# A nanobody against EutQ, mutation by mutation

The target is the ethanolamine utilization protein EutQ, or possibly one domain of it.

Target sequence: MTGVTVTKPSYSAAEDRDFGPAKIEHRTAGTALSKLGTYFMVFQEDFYSDPWQLQYEESIFVIKGQLRIREGDKVTVGDPGDLVVLPKGVIVEYGGDIGTEVVLSITPVNWRDEI

The binder is a 124-residue nanobody.

Starting sequence: QVQLQESGGGLVQAGGSLRLSCTVSGRPLIPYADGWFRQAAGKGREFVAAMDSPFGGRYHTDSVKGRFTISKDSAKNTMYLQMNSLKPEDTAVYYCAHSYLDDGDFKGGEDLNWGQGTQVTVSS

Computed backbone of the complex, before any changes:
Amino acid sequence: MTGVTVTKPSYSAAEDRDFGPAKIEHRTAGTALSKLGTYFMVFQEDFYSDPWQLQYEESIFVIKGQLRIREGDKVTVGDPGDLVVLPKGVIVEYGGDIGTEVVLSITPVNWRDEI
Amino acid sequence: QVQLQESGGGLVQAGGSLRLSCTVSGRPLIPYADGWFRQAAGKGREFVAAMDSPFGGRYHTDSVKGRFTISKDSAKNTMYLQMNSLKPEDTAVYYCAHSYLDDGDFKGGEDLNWGQGTQVTVSS
Repeated sequence: MTGVTVTKPSYSAAEDRDFGPAKIEHRTAGTALSKLGTYFMVFQEDFYSDPWQLQYEESIFVIKGQLRIREGDKVTVGDPGDLVVLPKGVIVEYGGDIGTEVVLSITPVNWRDEI
Repeated sequence: QVQLQESGGGLVQAGGSLRLSCTVSGRPLIPYADGWFRQAAGKGREFVAAMDSPFGGRYHTDSVKGRFTISKDSAKNTMYLQMNSLKPEDTAVYYCAHSYLDDGDFKGGEDLNWGQGTQVTVSS
């Protein structure tokens, strides 16, 4: 499939998968994009994720609610309309208020192939 | 190296409960999945439950949904499998396992790091 396309929200729990504290969907999966990946995420609990070292560059646009990115003792806050930028290699925990919605993009989307 | 140490197996009557523990050390700060498989006598290993990182997605095979719950205590580096309403069909050696990947490859059992196993026996 080529050309300009539209993907729609589904948030499918493919077979037996229960989403955890944050519901996330790879919204560009199956598209013609080979380097850029875009995901939509909804926080279902007021939590912080496990620490994660980014294997990619990431930007996060805050649609609603409040995003919190924790690096050790430092917390970076994103309010609606903000763009939060995460360079490759940072060790972060993802957090947000219940109901917070974000869209995030990463490159390269195939980072798992390179680890 | 990822190292896995199981405990909590034993003999229990049908309808009873057990909690298995798996202490995981050496885990890298990259995406991973941890979980449980089981192997009944004369059968292959089958997937039971898993939890991925960093967002804590949980997976349970159909035969254990509603009865088994996977969880973790990150402060203790310990993953748990709470097994309620046990049936004789749940009798097996239970293995904890670790993968660097958090997708469906875990359920297939390919390229996992394994613990030694703990016996669970459910009498009727």

Numbering runs sequentially along each chain and follows no antibody scheme. The site on EutQ includes a charged loop (D16, R17, D18), a largely hydrophobic patch (I24, M41, F47, Y94), the stretch from S49 to Q55 with I91 nearby, and the helical residues W111 and R112.

All structures and outcomes here come from structure prediction, and binding has not been measured. Each candidate is compared with the working design, the best so far, which is initially the starting nanobody. Mutations always refer to the binder.

## 1. F55R, R58F, Y59F

These CDR2 mutations give a poorer predicted binder. In the working design, F55 rests against target I24, M41, S49 and Y94, the R58 backbone hydrogen-bonds to target D18, and Y59 both packs against and hydrogen-bonds to target R17. The candidate has no reliable pose. Placing a charge in a hydrophobic patch and removing the tyrosine hydroxyl could both be costly, but the effects cannot be separated.

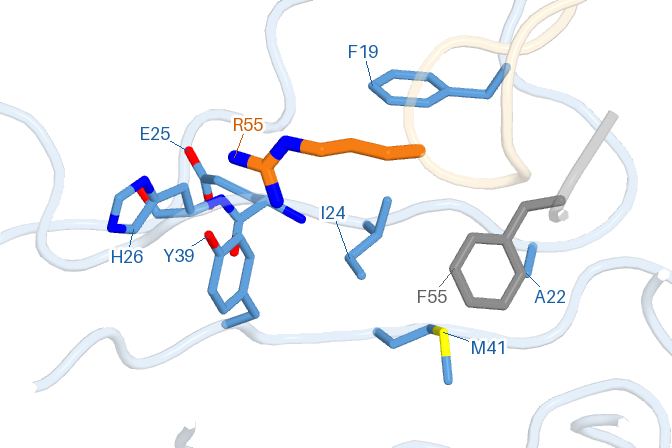
F55R laid onto the earlier pose near target F19, I24 and M41, with the old side chain gray, the new one orange and target residues blue. Throughout, dashed lines are the polar contacts of just the one model drawn; some don't hold up in repeat predictions, and the text doesn't count them.

## 2. L29F

Predicted affinity is about the same with L29F in CDR1. Like leucine, phenylalanine lies against target P51 and I91 and makes a backbone hydrogen bond with target Q53, whose surface it now also touches. The spot seems to accept either hydrophobic side chain. The working design keeps leucine.

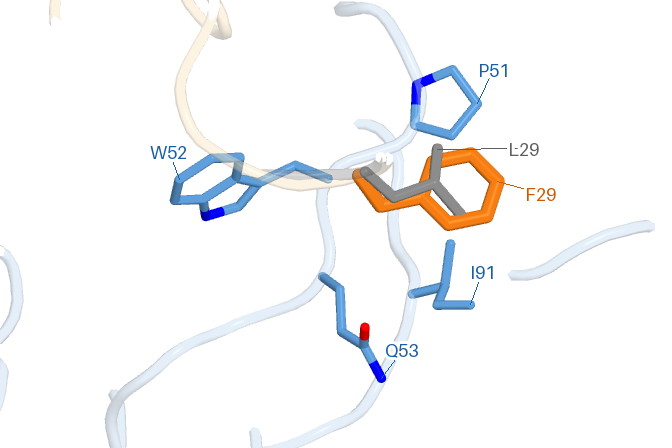
L29F beside target P51, W52, Q53 and I91.

## 3. I30D, Y32W, P54D

The calculation disfavors this combination. Originally, I30 in CDR1 leans on target Q55 and Y32 grazes target D50, while P54 in CDR2 packs against target D50 and W52 and shares a backbone hydrogen bond with D50. The model cannot place the candidate with confidence. New carboxylates near an acidic target residue are a plausible cause, though no mutation is isolated.

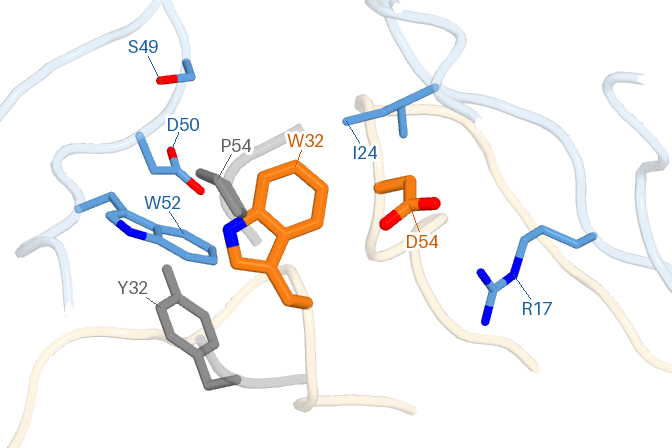
P54D and Y32W laid onto the earlier pose near target S49, D50 and W52.

## 4. F55I

With F55I alone, the nanobody is expected to be a weaker binder. The fit against target I24, M41, S49 and Y94 gives way to an uncertain pose. Isoleucine is hydrophobic too, so the patch probably also needs the reach and flat shape of the ring.

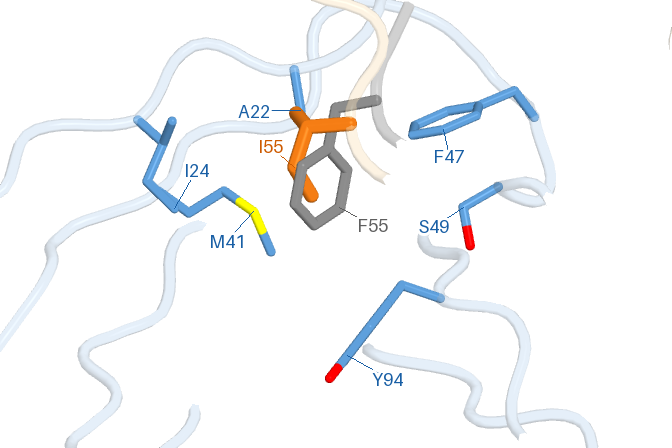
F55I with target I24, M41, F47, S49 and Y94.

## 5. L29F, G57A, R58T

This candidate is level with the working design in predicted affinity and is not adopted. F29 keeps the leucine's contacts. In CDR2, G57 only skims target D18 to G20, whereas alanine packs against target R17. T58 retains the backbone bond to target D18, which evidently does not require arginine. Elsewhere, binder K107 gains a salt bridge to target D16 while binder D102 loses one to target R112.

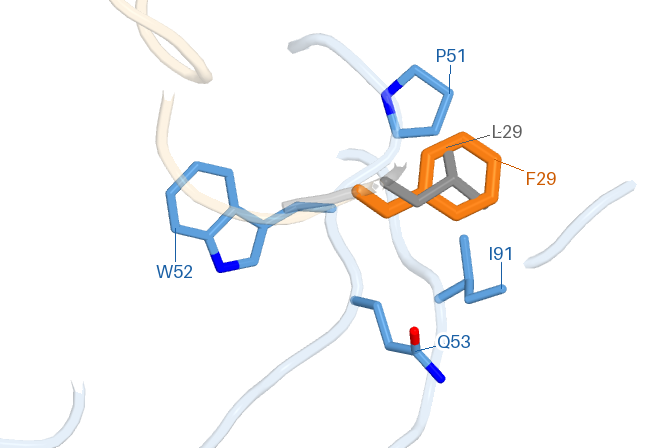
L29F next to target P51, Q53 and I91.

## 6. D52E, R58T

The calculation shows no clear preference for this CDR2 pair, so the working design stands. Binder D52 has no steady contact, while the longer glutamate forms a salt bridge with target R17. T58 again holds the backbone bond to target D18. An added salt bridge need not improve a prediction, perhaps because exposed charges are already well solvated.

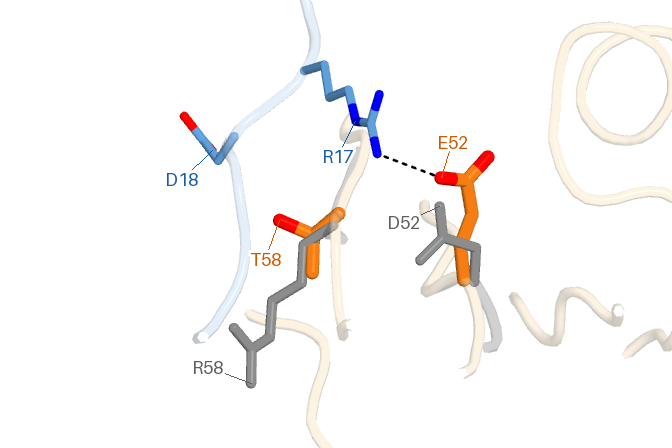
R58T and D52E with target R17 and D18.

## 7. F55Q

F55Q lowers predicted affinity. The ring that covered target I24, M41 and Y94 becomes a flexible polar amide, and no dependable pose emerges. Together with F55I, this suggests that the patch prefers a broad nonpolar face.

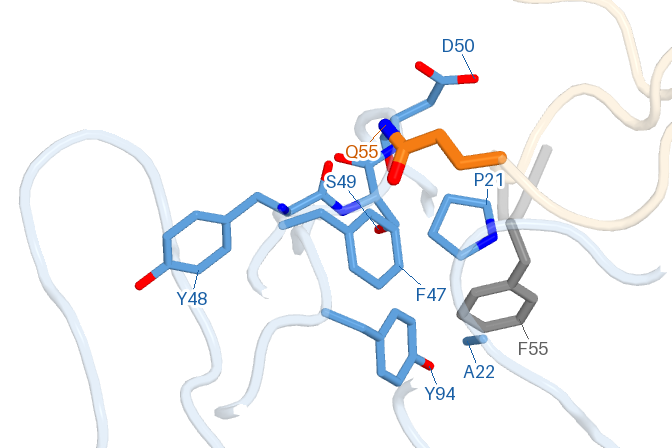
F55Q laid onto the earlier pose near target F47, S49 and Y94.

## 8. R58D

R58D is a poorer predicted binder. The original contact is a backbone hydrogen bond with target D18, and the candidate's placement is uncertain. Threonine has been tolerated here, so losing arginine is unlikely to be the whole explanation. More probably, aspartate is repelled by the acidic target loop.

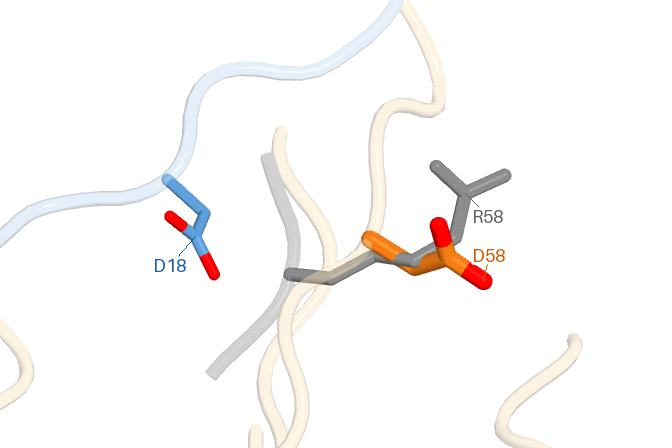
R58D beside target D18.

## 9. L29F, Y32N, G57S

Predicted affinity is essentially unchanged, and these mutations are left behind. F29 preserves the contacts with target P51, Q53 and I91. Asparagine gives up the faint touch of Y32 on target D50, while S57 comes to rest against target R17, as alanine did. Small gains and losses may cancel.

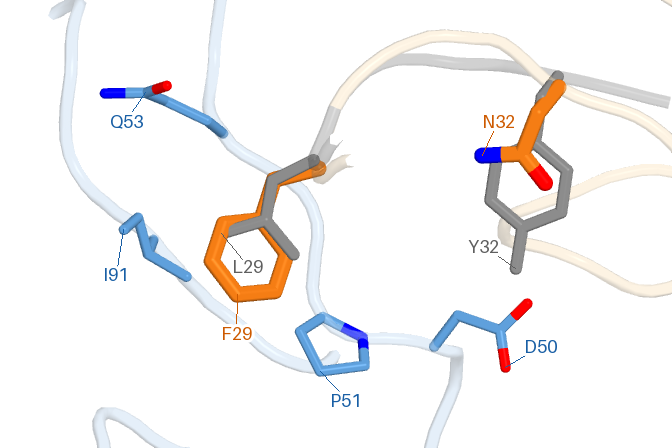
L29F and Y32N with target D50, P51, Q53 and I91.

## 10. G56T, R58T

This CDR2 pair is expected to give a stronger binder. T56 brushes target G20 and P21, as glycine did, and also D50. T58 keeps the backbone bond to target D18, and binder Y32 gains a hydrogen bond to target D50. These modest changes explain little, although replacing glycine may steady the loop. Neither mutation is isolated.

Both enter the working design, whose model also shows salt bridges from binder D52 to target R17 and from binder K107 to target D16.

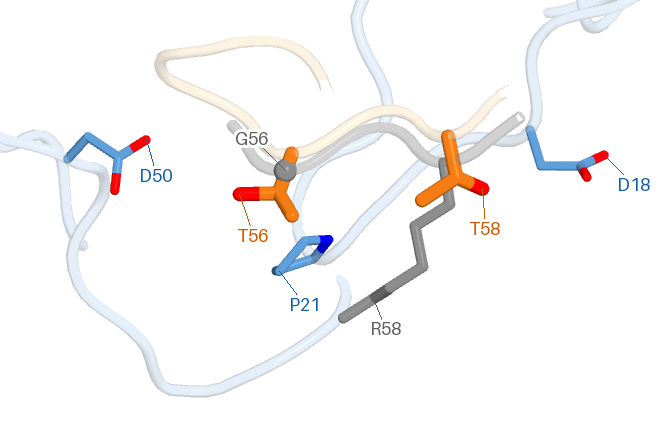
R58T and G56T with target D18, P21 and D50.

## 11. Y32W, D52E

Relative to the updated working design, this pair is disfavored by the calculation. Y32's hydrogen bond to target D50 is lost, and tryptophan makes only glancing contact there. Binder E52 bridges to target R17, but aspartate already does so, leaving no evident use for the extra length. This comparison alone cannot assign the loss to either mutation.

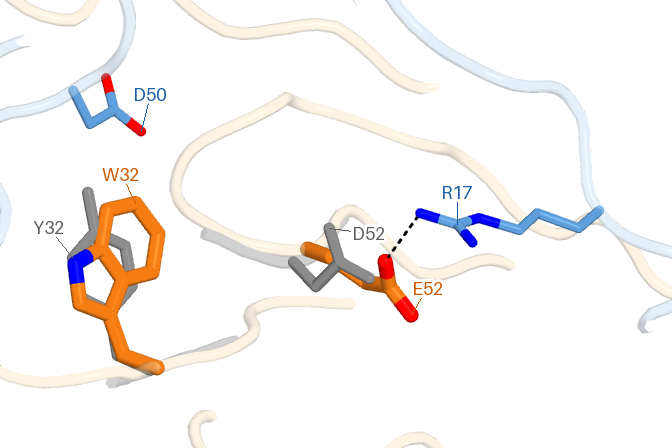
D52E and Y32W with target R17 and D50.

## 12. L29F, I30G, D52E

Predicted affinity falls sharply with this combination. In the working design, L29 engages target P51, Q53 and I91, I30 just reaches target Q55, and binder D52 pairs with target R17. The candidate has no trustworthy pose. Glycine may loosen CDR1, but the other mutations could contribute.

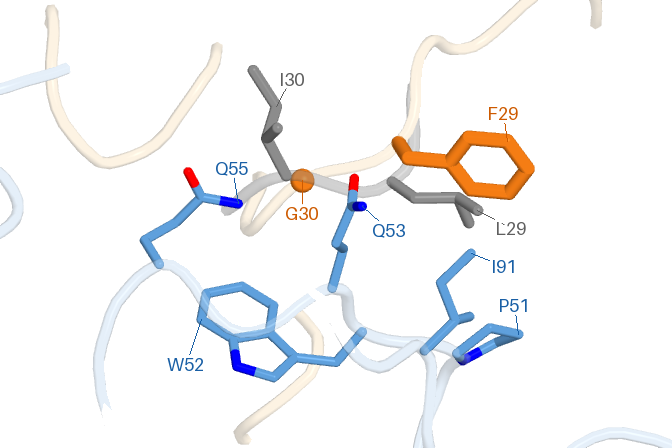
L29F and I30G laid onto the earlier pose near target P51, Q53, Q55 and I91.

## 13. F55M, T56I, G57R

Changing these consecutive CDR2 residues yields a much poorer predicted binder, with no convincing placement. Methionine removes the ring from the patch around target I24, M41 and Y94, in keeping with earlier losses at this position. However, T56 and G57 only skim the target, and their replacements could also disturb the turn, especially an arginine close to target R17.

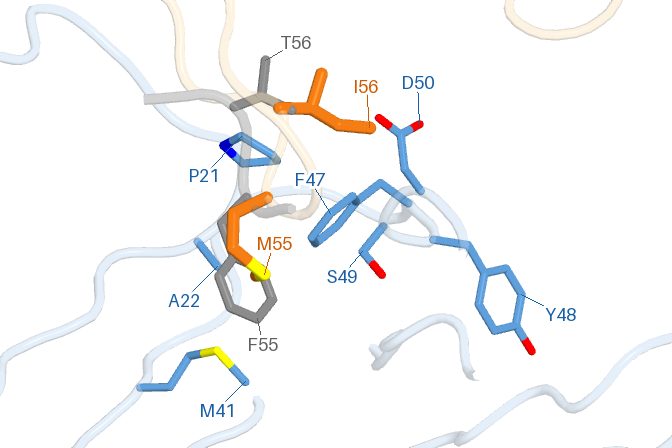
F55M and T56I near target P21, M41, F47 and D50.

## 14. I30G, G57A

This candidate is expected to be a weaker binder. Light contact at binder position 30 shifts from target Q55 to W52, and A57 packs against target R17, which glycine only grazed. Meanwhile, binder L29 loses its backbone bond to target Q53, and binder D52 loses its salt bridge to target R17. The mutations appear to unsettle their neighbors.

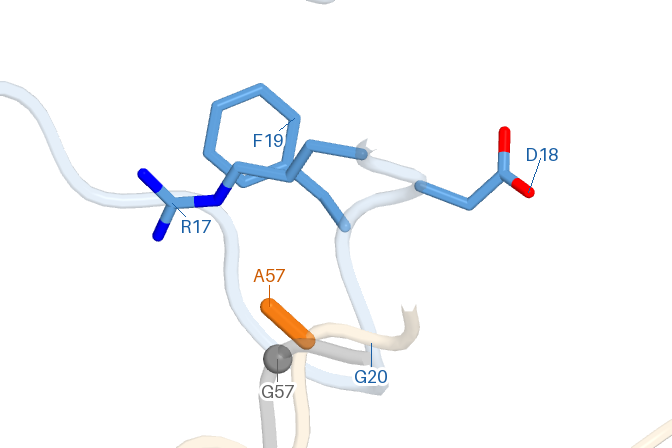
G57A beside target R17, D18, F19 and G20.

## 15. G104A, K107E, D111F

Predicted affinity is lower after these CDR3 mutations. Binder positions 104 and 111 have no steady target contact before or after. Reversing the charge at 107 removes the salt bridge with target D16, and binder Y32 also loses its bond to target D50. The charge reversal is a reasonable suspect, although the loop's shape may change too.

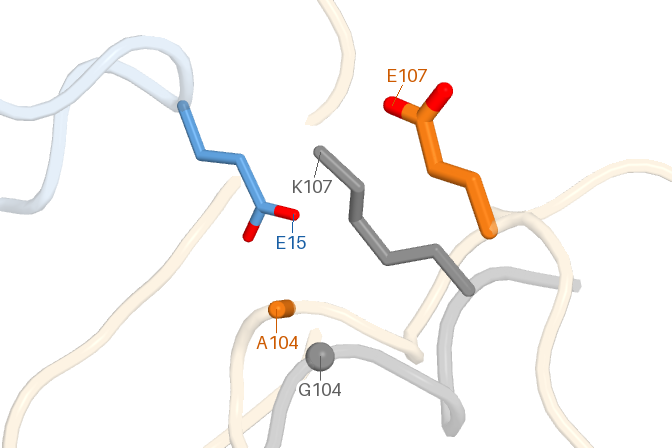
K107E and G104A near target E15, with the old binder laid onto the new pose.

## 16. Y32W

On its own, Y32W is favored by the calculation and joins the working design. The hydrogen bond to target D50 is exchanged for packing against that residue, and binder S53 now packs there too. The larger ring may cover this surface better. Candidate 11 differs only by D52E, so glutamate appears responsible for that loss, despite being tolerated in candidate 6.

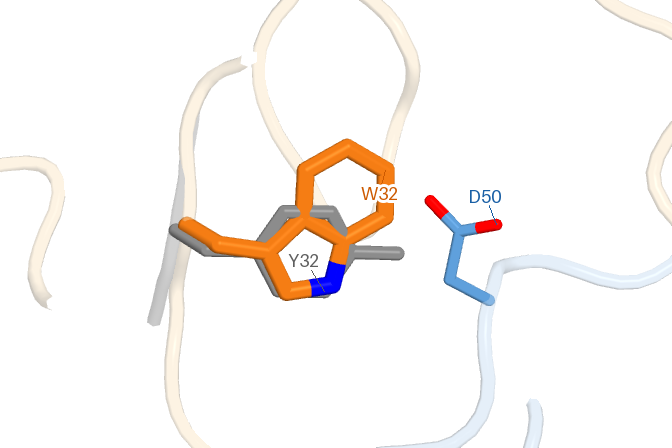
Y32W beside target D50.

## 17. I30G

I30G alone makes a far poorer predicted binder, and its pose is unreliable. Isoleucine has only slight contact with target W52 and Q55, too little to explain such a drop. Its branched side chain may instead help hold this version of CDR1 in shape.

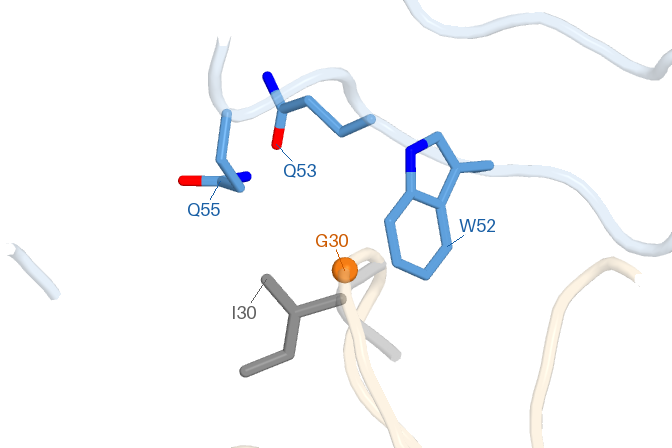
I30G near target W52, Q53 and Q55.

## 18. P28T, L29F, I30G

Together, these CDR1 mutations raise predicted affinity and are carried forward. P28 had no steady contact, while threonine lightly touches target P51. F29 packs against target P51, Q53 and I91, and backbone hydrogen bonding passes from position 29 to G30, which pairs with target P51 and Q53. Binder P31, W32 and S53 gain packing against target Q55, P51 and W52, respectively, although binder P54 no longer packs against target D50.

Glycine's effect therefore depends on its neighbors. Removing the proline may let the loop exploit glycine's flexibility, but P28T is never tested alone.

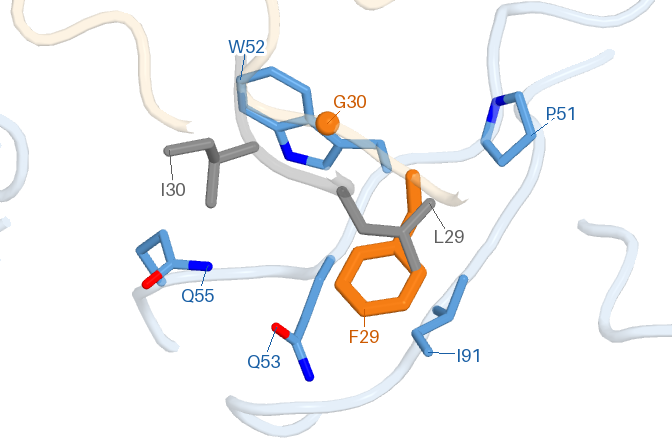
L29F and I30G with target P51, W52, Q53, Q55 and I91.

## The resulting design and what EutQ asks of a binder

Candidate 18 is the best overall, carrying P28T, L29F, I30G, Y32W, G56T and R58T. It is expected to be a much stronger binder than the starting nanobody, and its interface is modelled with confidence.

Final sequence: QVQLQESGGGLVQAGGSLRLSCTVSGRTFGPWADGWFRQAAGKGREFVAAMDSPFTGTYHTDSVKGRFTISKDSAKNTMYLQMNSLKPEDTAVYYCAHSYLDDGDFKGGEDLNWGQGTQVTVSS

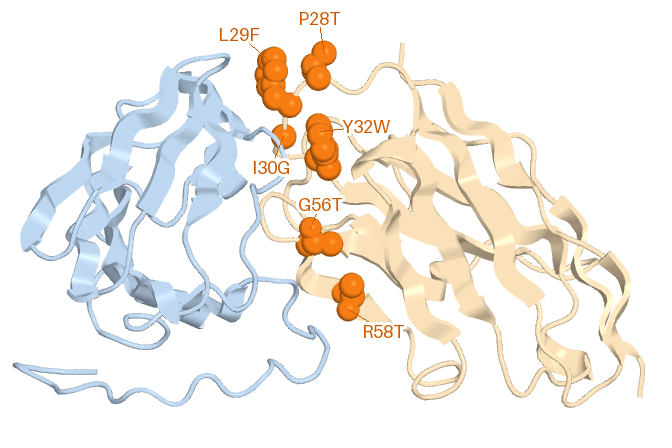
The final complex, with the target pale blue, the binder pale orange and side chains that differ from the start as orange spheres.

The predictions favor phenylalanine at binder position 55, against target I24, M41, F47, S49 and Y94, with binder P54 beside it on target W52. In CDR1, they favor a hydrophobic residue at 29 against target P51 and I91, and tryptophan at 32 over target D50 and P51. Glycine at 30 supplies backbone bonds, but is favored only alongside T28 and F29. Threonines at 56 and 58 are favored as a pair, with 58 contacting the target through its backbone.

Around this core, the final model pairs binder D52 and Y59 with target R17, binder K72 with target D50, binder K107 with target D16, and binder D102 with target R112. Not all of these are tested, and none in isolation by a single mutation.

The predictions argue against losing the ring at 55, lengthening D52 in the later designs, or introducing glycine at 30 alone. They also disfavor aspartate at 58 and, less certainly, new acidic side chains at 54 and 107, all near aspartates on the target.